Substitutions in a minibinder against a peptidase C39 domain

The target is a peptidase C39 domain-containing protein from the DPANN group.

Target sequence: MKEFQVTPQEKYDFCVCSVLQAILRNYNINLSQEEISKNLMPGKNGGHMIDDASIGNFLFSNGFKYEHYFWNQTPFNEPDSLLEEMDKNEGFVGINKHVYILRNFKDPDLEMIDPVNGEVIRKSIFDVLKEMHEKDGGFGLIKKL

Starting binder sequence: SARGALARLARRLARAESQADKFDILEQMGDVLVAEVERRRGGGRSPEEKERLNAAFAWRAWRVFASLPEEQRQNSERVAELILELVD

Predicted starting complex, target first:
Amino acid sequence: MKEFQVTPQEKYDFCVCSVLQAILRNYNINLSQEEISKNLMPGKNGGHMIDDASIGNFLFSNGFKYEHYFWNQTPFNEPDSLLEEMDKNEGFVGINKHVYILRNFKDPDLEMIDPVNGEVIRKSIFDVLKEMHEKDGGFGLIKKL
Amino acid sequence: SARGALARLARRLARAESQADKFDILEQMGDVLVAEVERRRGGGRSPEEKERLNAAFAWRAWRVFASLPEEQRQNSERVAELILELVD
């Protein structure tokens, strides 16, 4: 089971910063959320730091490959391979402009960590996919190079 | 029968063009599978427990369907047999 040292998001729009901080900590890369935020761009809706290009560039500069999959792409149609890859590597789950650390994939559930408070949330995979479909979202896959 | 209901739902799933339709069909498959569990192993589950079981079955039914090559997805009777095995 993966364990994370999570600092709660320090600003309302720092969910990605908190998530990336916690993931990078497991690889002995210690950056503040403010330092991470300086490398990220606001998403299309602003304020949430959820911009795939800047996340990808930031992660690449720290030795990681980043791939993002919207709910309607291949991973939904072939769910086992993506979820297994995220479980073997690192990942986050995006729902309604908020991201959660993927802690564990344990069919039929996902265990996630909410960066707002560091709490573990367990939700059925089916319900997560429904929420992504209804409220927008997707998966971020993060692999150490 | 559970198998007959699942075969009709599998045929609809193979023809579904929207994700909303797919979610609806999968939830109905979940309902069929929950009912079959209660027939085989007894009822007494709360509405919340049934919803959790439905969601688990809907996800697993999708995994069964999505793992098949396209030509096999069209064999609704075979798909139904595979999905019904989730109850075992």
């Amino acid at each position: 089971m993966k364990e994370f040292q999570v600092t709660p998001q320090e600003k309302y729009d720092f969910c990605v910063c908190s998530v990336l901080q916690a993931i990078l900590r497991n690889y002995n890369i210690n950056l503040s959320q403010e330092e991470i935020s300086k490398n990220l761009m606001p998403g299309k809706n602003g304020g949430h730091m959820i911009d795939d290009a800047s996340i990808g560039n930031f992660l690449f500069s720290n030795g990681f490959k980043y791939e993002h999959y919207f709910w309607n792409q291949t991973p939904f149609n072939e769910p086992d391979s993506l979820l297994e890859e995220m479980d073997k590597n690192e990942g986050f789950v995006g729902i309604n402009k908020h991201v959660y650390i993927l802690r564990n994939f344990k069919d039929p559930d996902l265990e996630m960590i909410d960066p707002v408070n560091g709490e573990v949330i367990r939700k059925s995979i089916f319900d997560v996919l429904k929420e992504m479909h209804e409220k927008d979202g997707g998966f971020g896959l993060i692999k150490k190079l | 029968s559970a198998r007959g209901a699942l075969a009709r739902l599998a045929r609809r799933l193979a023809r579904a063009e929207s994700q909303a339709d797919k979610f609806d069909i999968l939830e109905q498959m979940g309902d069929v599978l929950v009912a079959e569990v209660e027939r085989r192993r007894g009822g007494g589950r709360s509405p919340e427990e049934k919803e959790r079981l439905n969601a688990a079955f809907a996800w697993r039914a999708w995994r069964v369907f999505a793992s098949l090559p396209e030509e096999q997805r069209q064999n609704s009777e075979r798909v139904a047999e595979l999905i019904l095995e989730l109850v075992d």

Every structure and binding outcome here is a computational prediction, and none comes from an experiment.

We begin with Glu27Met/Arg52Lys, and what it does to predicted binding is weaken it greatly. In the parent sequence, Glu27 on binder helix 2 lies against target Phe126 and forms a salt bridge with target Lys130, which methionine cannot do. Lys52, on helix 3, retains the positive charge that Arg52 held near target Arg122. The variant has no reliable placement, so we keep the parent.

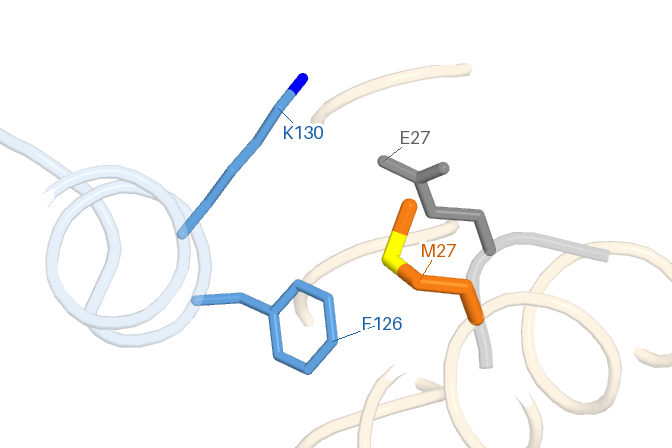
Glu27Met is shown near Phe126 and Lys130, with the old side chain gray, the new one orange and target residues blue. Here and below, any dashes link polar atoms that lie close in one sampled model; the text goes by what most predictions agree on, which may be fewer bonds.

The Phe23Trp/Arg63Asn variant's predicted affinity decreases sharply, and its position on the target becomes uncertain. Binder Phe23 fits against target Phe126, Leu129, Lys130 and His133, where tryptophan may be too bulky. Binder Arg63 pairs with target Asp80 and Asp107, and neutral asparagine cannot replace those salt bridges.

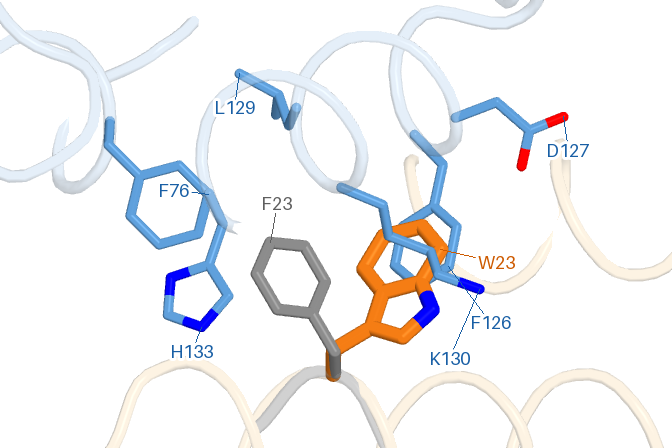
Phe23Trp is overlaid on the parent complex near target Phe126, Leu129, Lys130 and His133.

Once Ala20Asn/Trp59Glu is introduced, the binder is predicted to become much weaker, with no dependable binding mode. Its Ala20 only grazes target His133, but its Trp59 covers a hydrophobic patch of target Pro79, Leu83, Pro108, Ile125 and Leu129. Burying a carboxylate there is the likelier problem.

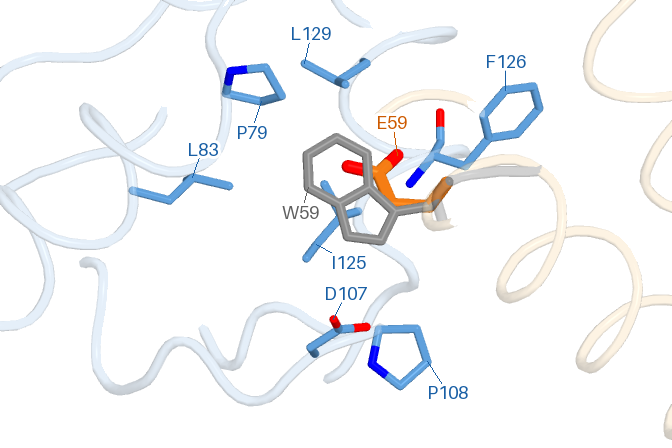
Trp59Glu is overlaid on the parent complex among target Pro79, Leu83, Pro108, Ile125 and Leu129.

Leu26Arg/Arg52Asp likely disfavors complex formation strongly, leaving the docking unresolved. An aspartate at binder position 52 could in principle complement target Arg122. But binder Leu26 rests on the ring of target Phe126, and a charged replacement may spoil that nonpolar contact.

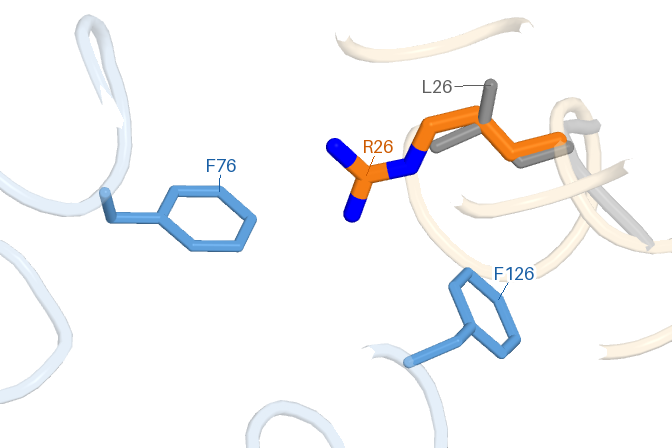
Leu26Arg is overlaid on the parent complex beside target Phe76 and Phe126.

With Ala55Pro/Ala58Val, the computed affinity falls steeply, and no clear arrangement emerges. Both alanines sit on binder helix 3, against target Phe126. Proline can distort a helix and valine needs more room, so either could upset this close approach.

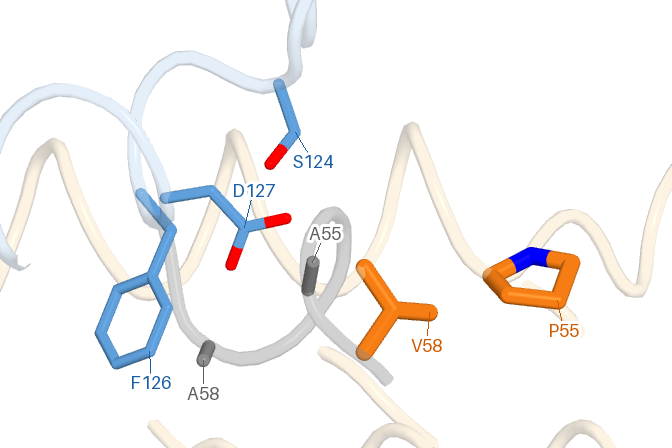
Ala55Pro/Ala58Val is overlaid on the parent complex near target Ser124, Phe126 and Asp127.

What Phe23Leu/Arg60Leu does to modelled binding is weaken it severely. Leucine offers less surface than binder Phe23 to the target helix bearing Phe126, and at binder position 60 it removes a salt bridge with target Asp107. The complex is too uncertain to tell us which matters more.

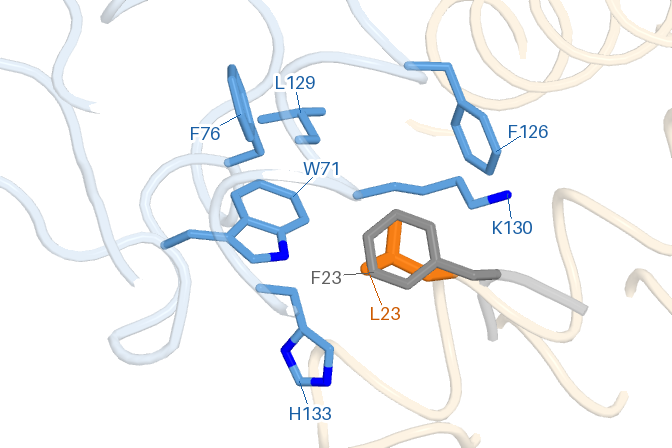
Phe23Leu is shown near target Phe126, Leu129, Lys130 and His133.

The Asp21Glu/Asp24Glu variant's predicted affinity is roughly maintained. These helix 2 positions keep their charge and make no lasting contact with the target, before or after. Binder Trp62 loses touch with target Pro79, at little apparent cost. The parent sequence stays.

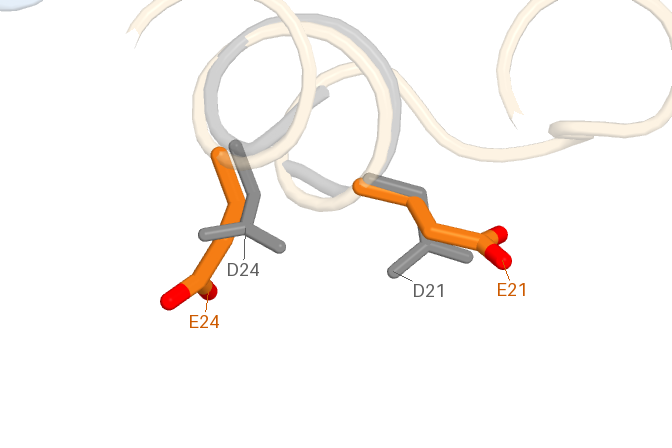
Asp21Glu/Asp24Glu is shown with no target residue close enough to draw.

Once Glu27Arg/Ala55Thr is introduced, we have a far weaker binder in the prediction, with no trustworthy placement. Binder position 27 now brings a positive charge to its former partner, target Lys130, while a branched threonine may crowd target Phe126.

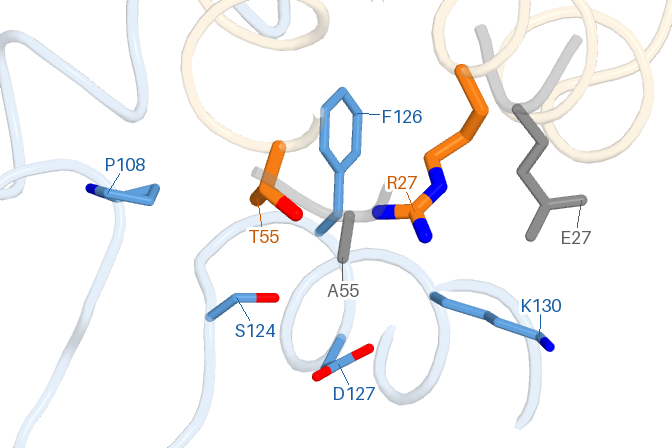
Glu27Arg/Ala55Thr is overlaid on the parent complex near target Phe126, Asp127 and Lys130.

Leu26Val/Arg52Lys likely disfavors complex formation. Binder Val26 still reaches target Phe126, Lys52 makes no persistent contact, and the binder's Trp62 again leaves target Pro79. Moving a like charge away from target Arg122 is therefore not enough, perhaps because valine is shorter than leucine and less suited to a helix. We still hold the starting sequence.

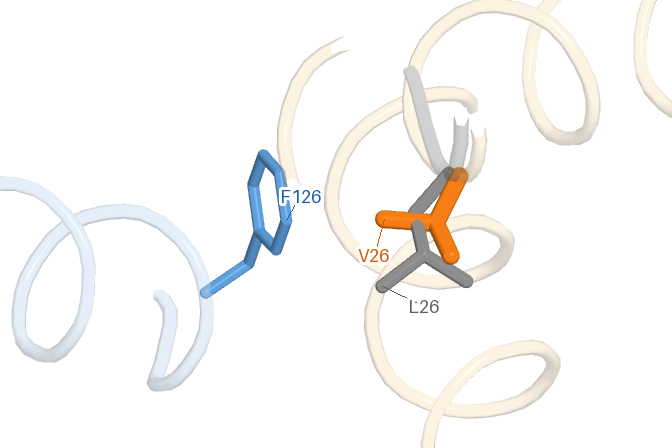
Leu26Val is shown beside target Phe126.

With Gln19Met/Ala20Asp, the predicted affinity rises substantially. On binder helix 2, Gln19 touched target Trp71, and methionine contacts both that ring and target Phe76. Binder Asp20 turns a glancing contact with target His133 into a hydrogen bond. Elsewhere, binder Glu27 settles against target Lys130, and binder Arg63 and Ala66 against target Pro79. Either substitution could be behind the gain, and the pair becomes our parent sequence.

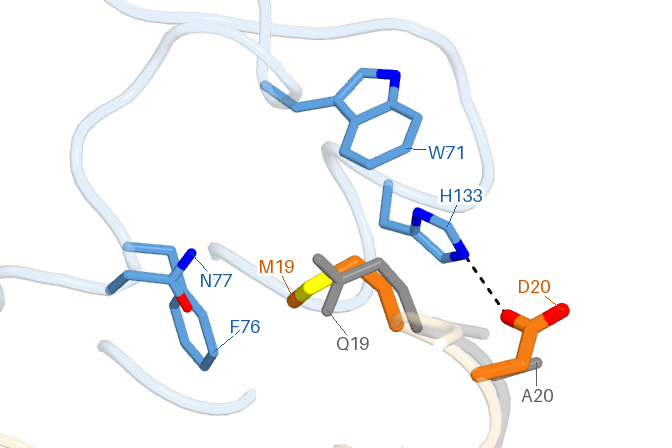
Gln19Met/Ala20Asp is shown with target Trp71, Phe76, Asn77 and His133.

What Ala55Phe/Ala56Ile does to predicted binding is weaken it drastically, leaving the complex ill defined. These binder alanines faced target Phe126 and Pro108, respectively, in the starting design. Larger hydrophobic side chains may simply hold helix 3 away from the surface.

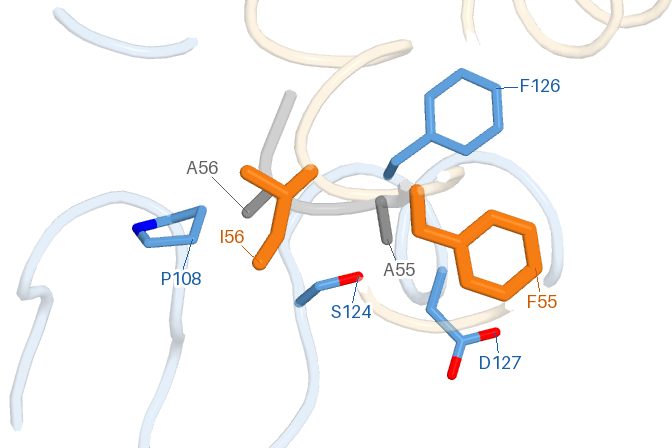
Ala55Phe/Ala56Ile is shown near target Pro108, Ser124 and Phe126.

The Asp20Ser/Phe23Leu variant's computed affinity increases. Binder Ser20 preserves the hydrogen bond to target His133. Binder Leu23 keeps target Phe126 and His133 but gives up Phe76, Leu129 and Lys130. Meanwhile, binder Trp59 gains target Phe105, and binder Arg73 pairs with target Glu78. Other contacts lapse, including a hydrogen bond from binder Trp62 to the target's Phe76 backbone, so the gain has no simple explanation. Phe23Leu fared badly alongside Arg60Leu, which now casts suspicion on the loss of Arg60, although the background differs too. We carry both substitutions forward.

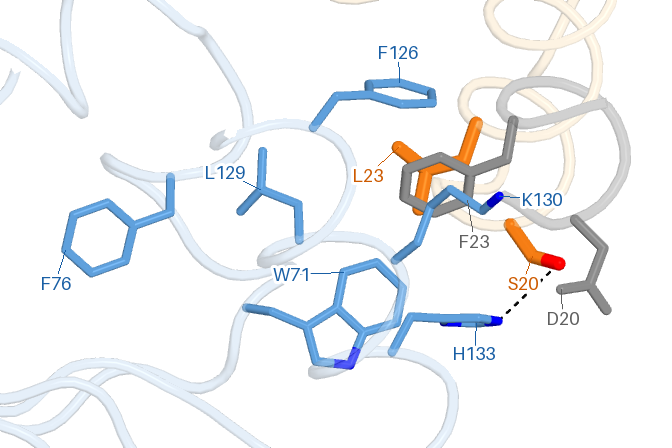
Asp20Ser/Phe23Leu is shown near target Phe76, Phe126, Leu129, Lys130 and His133.

Once Glu27Phe/Ala56Ile is introduced, the binder is expected to become much weaker. Its Phe27 lies against target Phe126 and Lys130, but the salt bridge is gone. Its Ile56 still touches target Pro108, while its Arg60 separates from target Asp107. Binder Trp59 trades target Leu129 for Phe126 and a hydrogen bond to Asp107. These new contacts seem a poor exchange for the charge pairs.

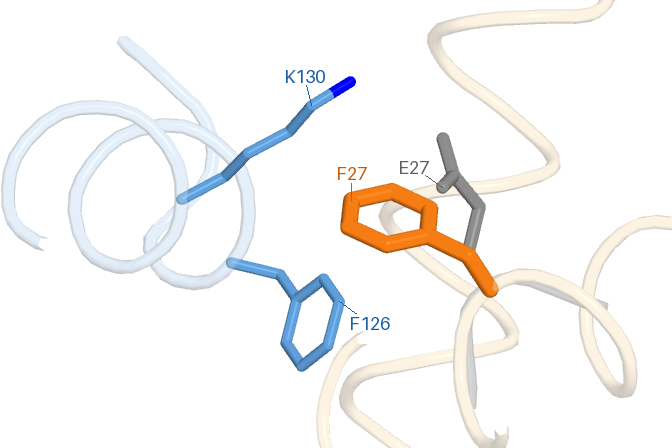
Glu27Phe is shown beside target Phe126 and Lys130.

Leu23Ala/Glu27Ile likely disfavors complex formation to a large degree, and the binder finds no convincing position. Alanine strips away most of the side chain that met target Phe126 and His133, and isoleucine cannot pair with target Lys130. Helix 2 may lose both holds at once.

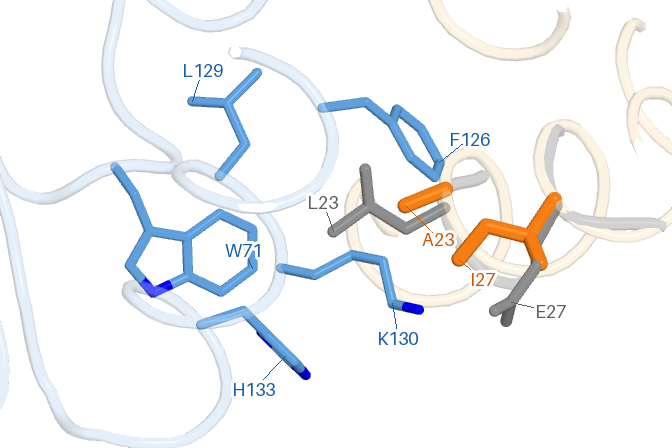
Leu23Ala/Glu27Ile is overlaid on the parent complex near target Phe126, Lys130 and His133.

With Glu27Asp/Trp59Phe, the predicted affinity stays about where it was. Binder Asp27 retains the salt bridge to target Lys130 and the contact with Phe126. Binder Phe59 still covers target Pro79, Leu83, Phe105 and Ile125, though no longer Pro108 or Leu129. Keeping an acid and an aromatic ring appears sufficient, but without a gain the parent stands.

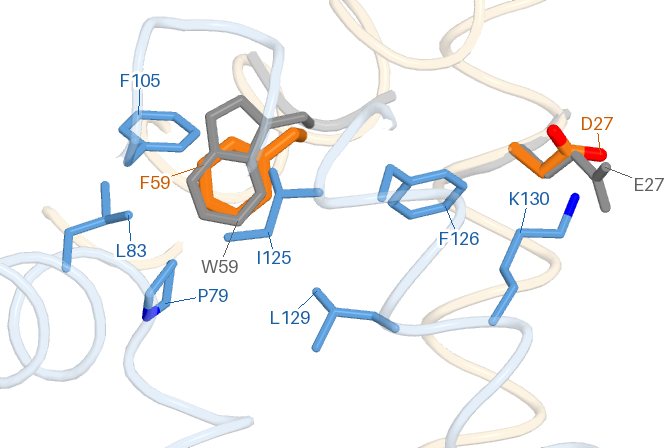
Glu27Asp/Trp59Phe is shown with target Pro79, Leu83, Phe105, Ile125, Phe126 and Lys130.

What Trp59Leu/Arg63Tyr does to computed binding is weaken it greatly, with no credible docking. Leucine may underfill the target's hydrophobic patch around Leu83 and Ile125, and tyrosine lacks the charge that tied binder position 63 to target Asp80 and Asp107.

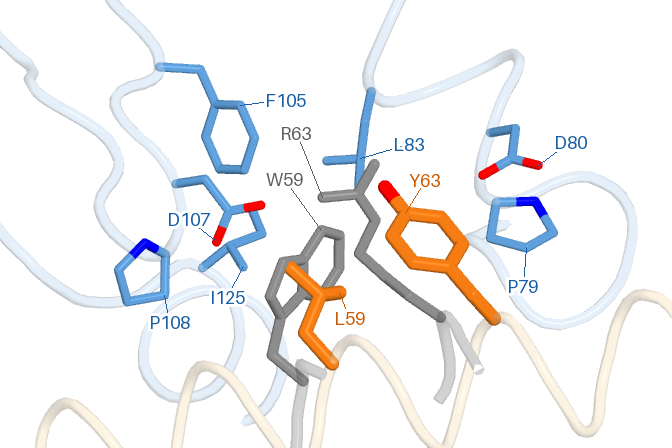
Trp59Leu/Arg63Tyr is overlaid on the parent complex near target Asp80, Leu83, Asp107 and Ile125.

The Glu17Arg/Trp62Leu variant's predicted affinity increases. Binder position 17, in a loop, has no stable target contact with either residue. On helix 3, Trp62 touched target Asn77, Pro79 and Leu129, whereas leucine meets Phe76. Binder Lys22 and Leu26 also gain target Phe76, and binder Leu23 gains target Trp71, although the Glu27 contact with target Phe126 and the Arg73 bridge to target Glu78 disappear. The smaller side chain may let Phe76 nestle between the binder's helices, but the charge reversal could contribute too. This becomes the parent sequence.

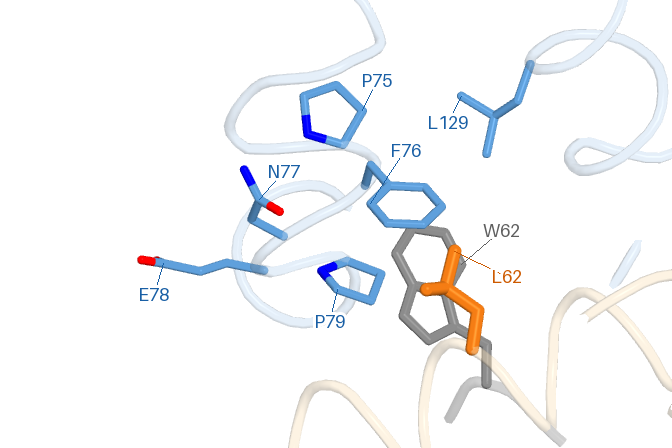
Trp62Leu is shown near target Phe76, Asn77, Pro79 and Leu129.

Once Leu23Glu/Ser67Thr is introduced, the modelled binder becomes far weaker and its placement doubtful. Its Ser67 has no regular partner on the target, but its Leu23 sits among target Trp71, Phe76, Phe126 and His133. A charge amid those rings is the more plausible cause.

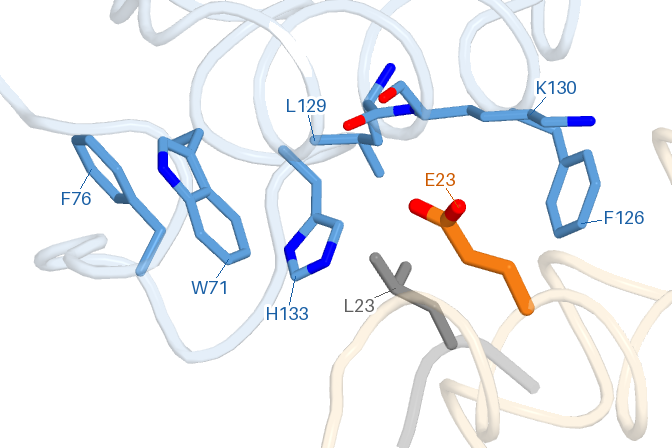
Leu23Glu is shown among target Trp71, Phe76, Phe126 and His133.

Ala58Tyr/Arg63Lys likely disfavors complex formation heavily, again without a well-defined complex. Tyrosine may not fit where binder Ala58 meets target Phe126. Lysine keeps the charge at binder position 63 but may not span target Asp80 and Asp107 as arginine's broad tip does. The parent is retained.

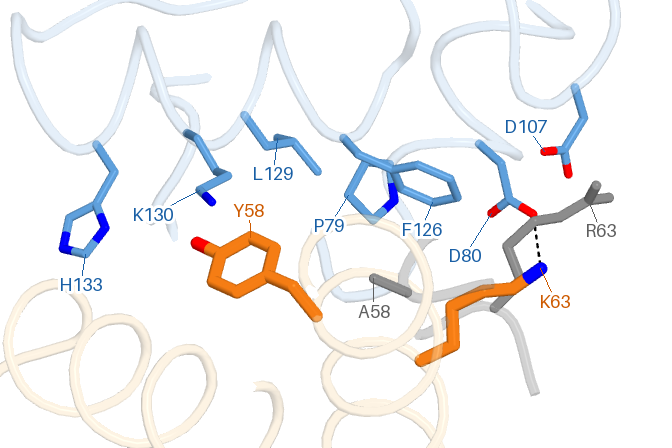
Ala58Tyr/Arg63Lys is shown near target Asp80, Asp107, Phe126 and Leu129.

The best design overall thus carries Glu17Arg/Gln19Met/Ala20Ser/Phe23Leu/Trp62Leu. It is predicted to bind far better than the starting sequence, with a confidently modelled interface.

Final binder sequence: SARGALARLARRLARARSMSDKLDILEQMGDVLVAEVERRRGGGRSPEEKERLNAAFAWRALRVFASLPEEQRQNSERVAELILELVD

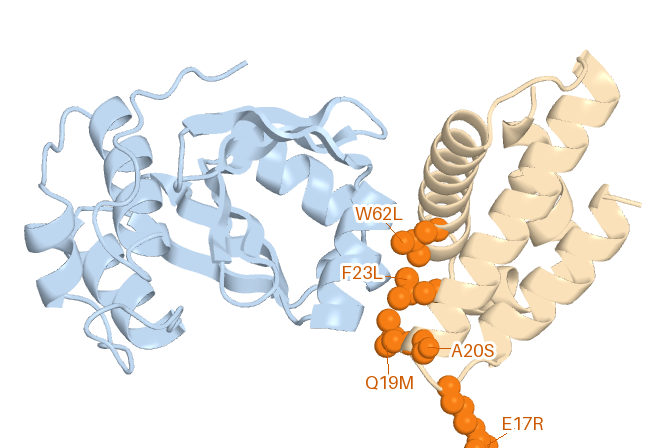
The whole final complex is shown with the target pale blue, the binder pale orange and side chains that differ from the start as orange spheres.

So what does this target want? Bearing in mind that every substitution was tested as part of a pair, the predictions favor medium-sized nonpolar side chains against the target's Trp71, Phe76 and Phe126: methionine at binder position 19 and leucine at 23, 26 and 62. They favor an aromatic ring at 59, tryptophan or phenylalanine, over the target patch around Pro79, Leu83, Phe105 and Ile125. A small polar residue at 20 can hydrogen bond to target His133, though that bond is not evident in the final complex.

Around this core, the predictions favor an acid at binder position 27 for target Lys130, arginine at 60 for target Asp107, and arginine at 63 for target Asp80 and Asp107. Alanine suits binder positions 55, 56 and 58, where helix 3 runs close to the target. They argue against adding bulk or proline in that stretch, giving up those salt bridges, or placing a charge at binder position 23, 26 or 59.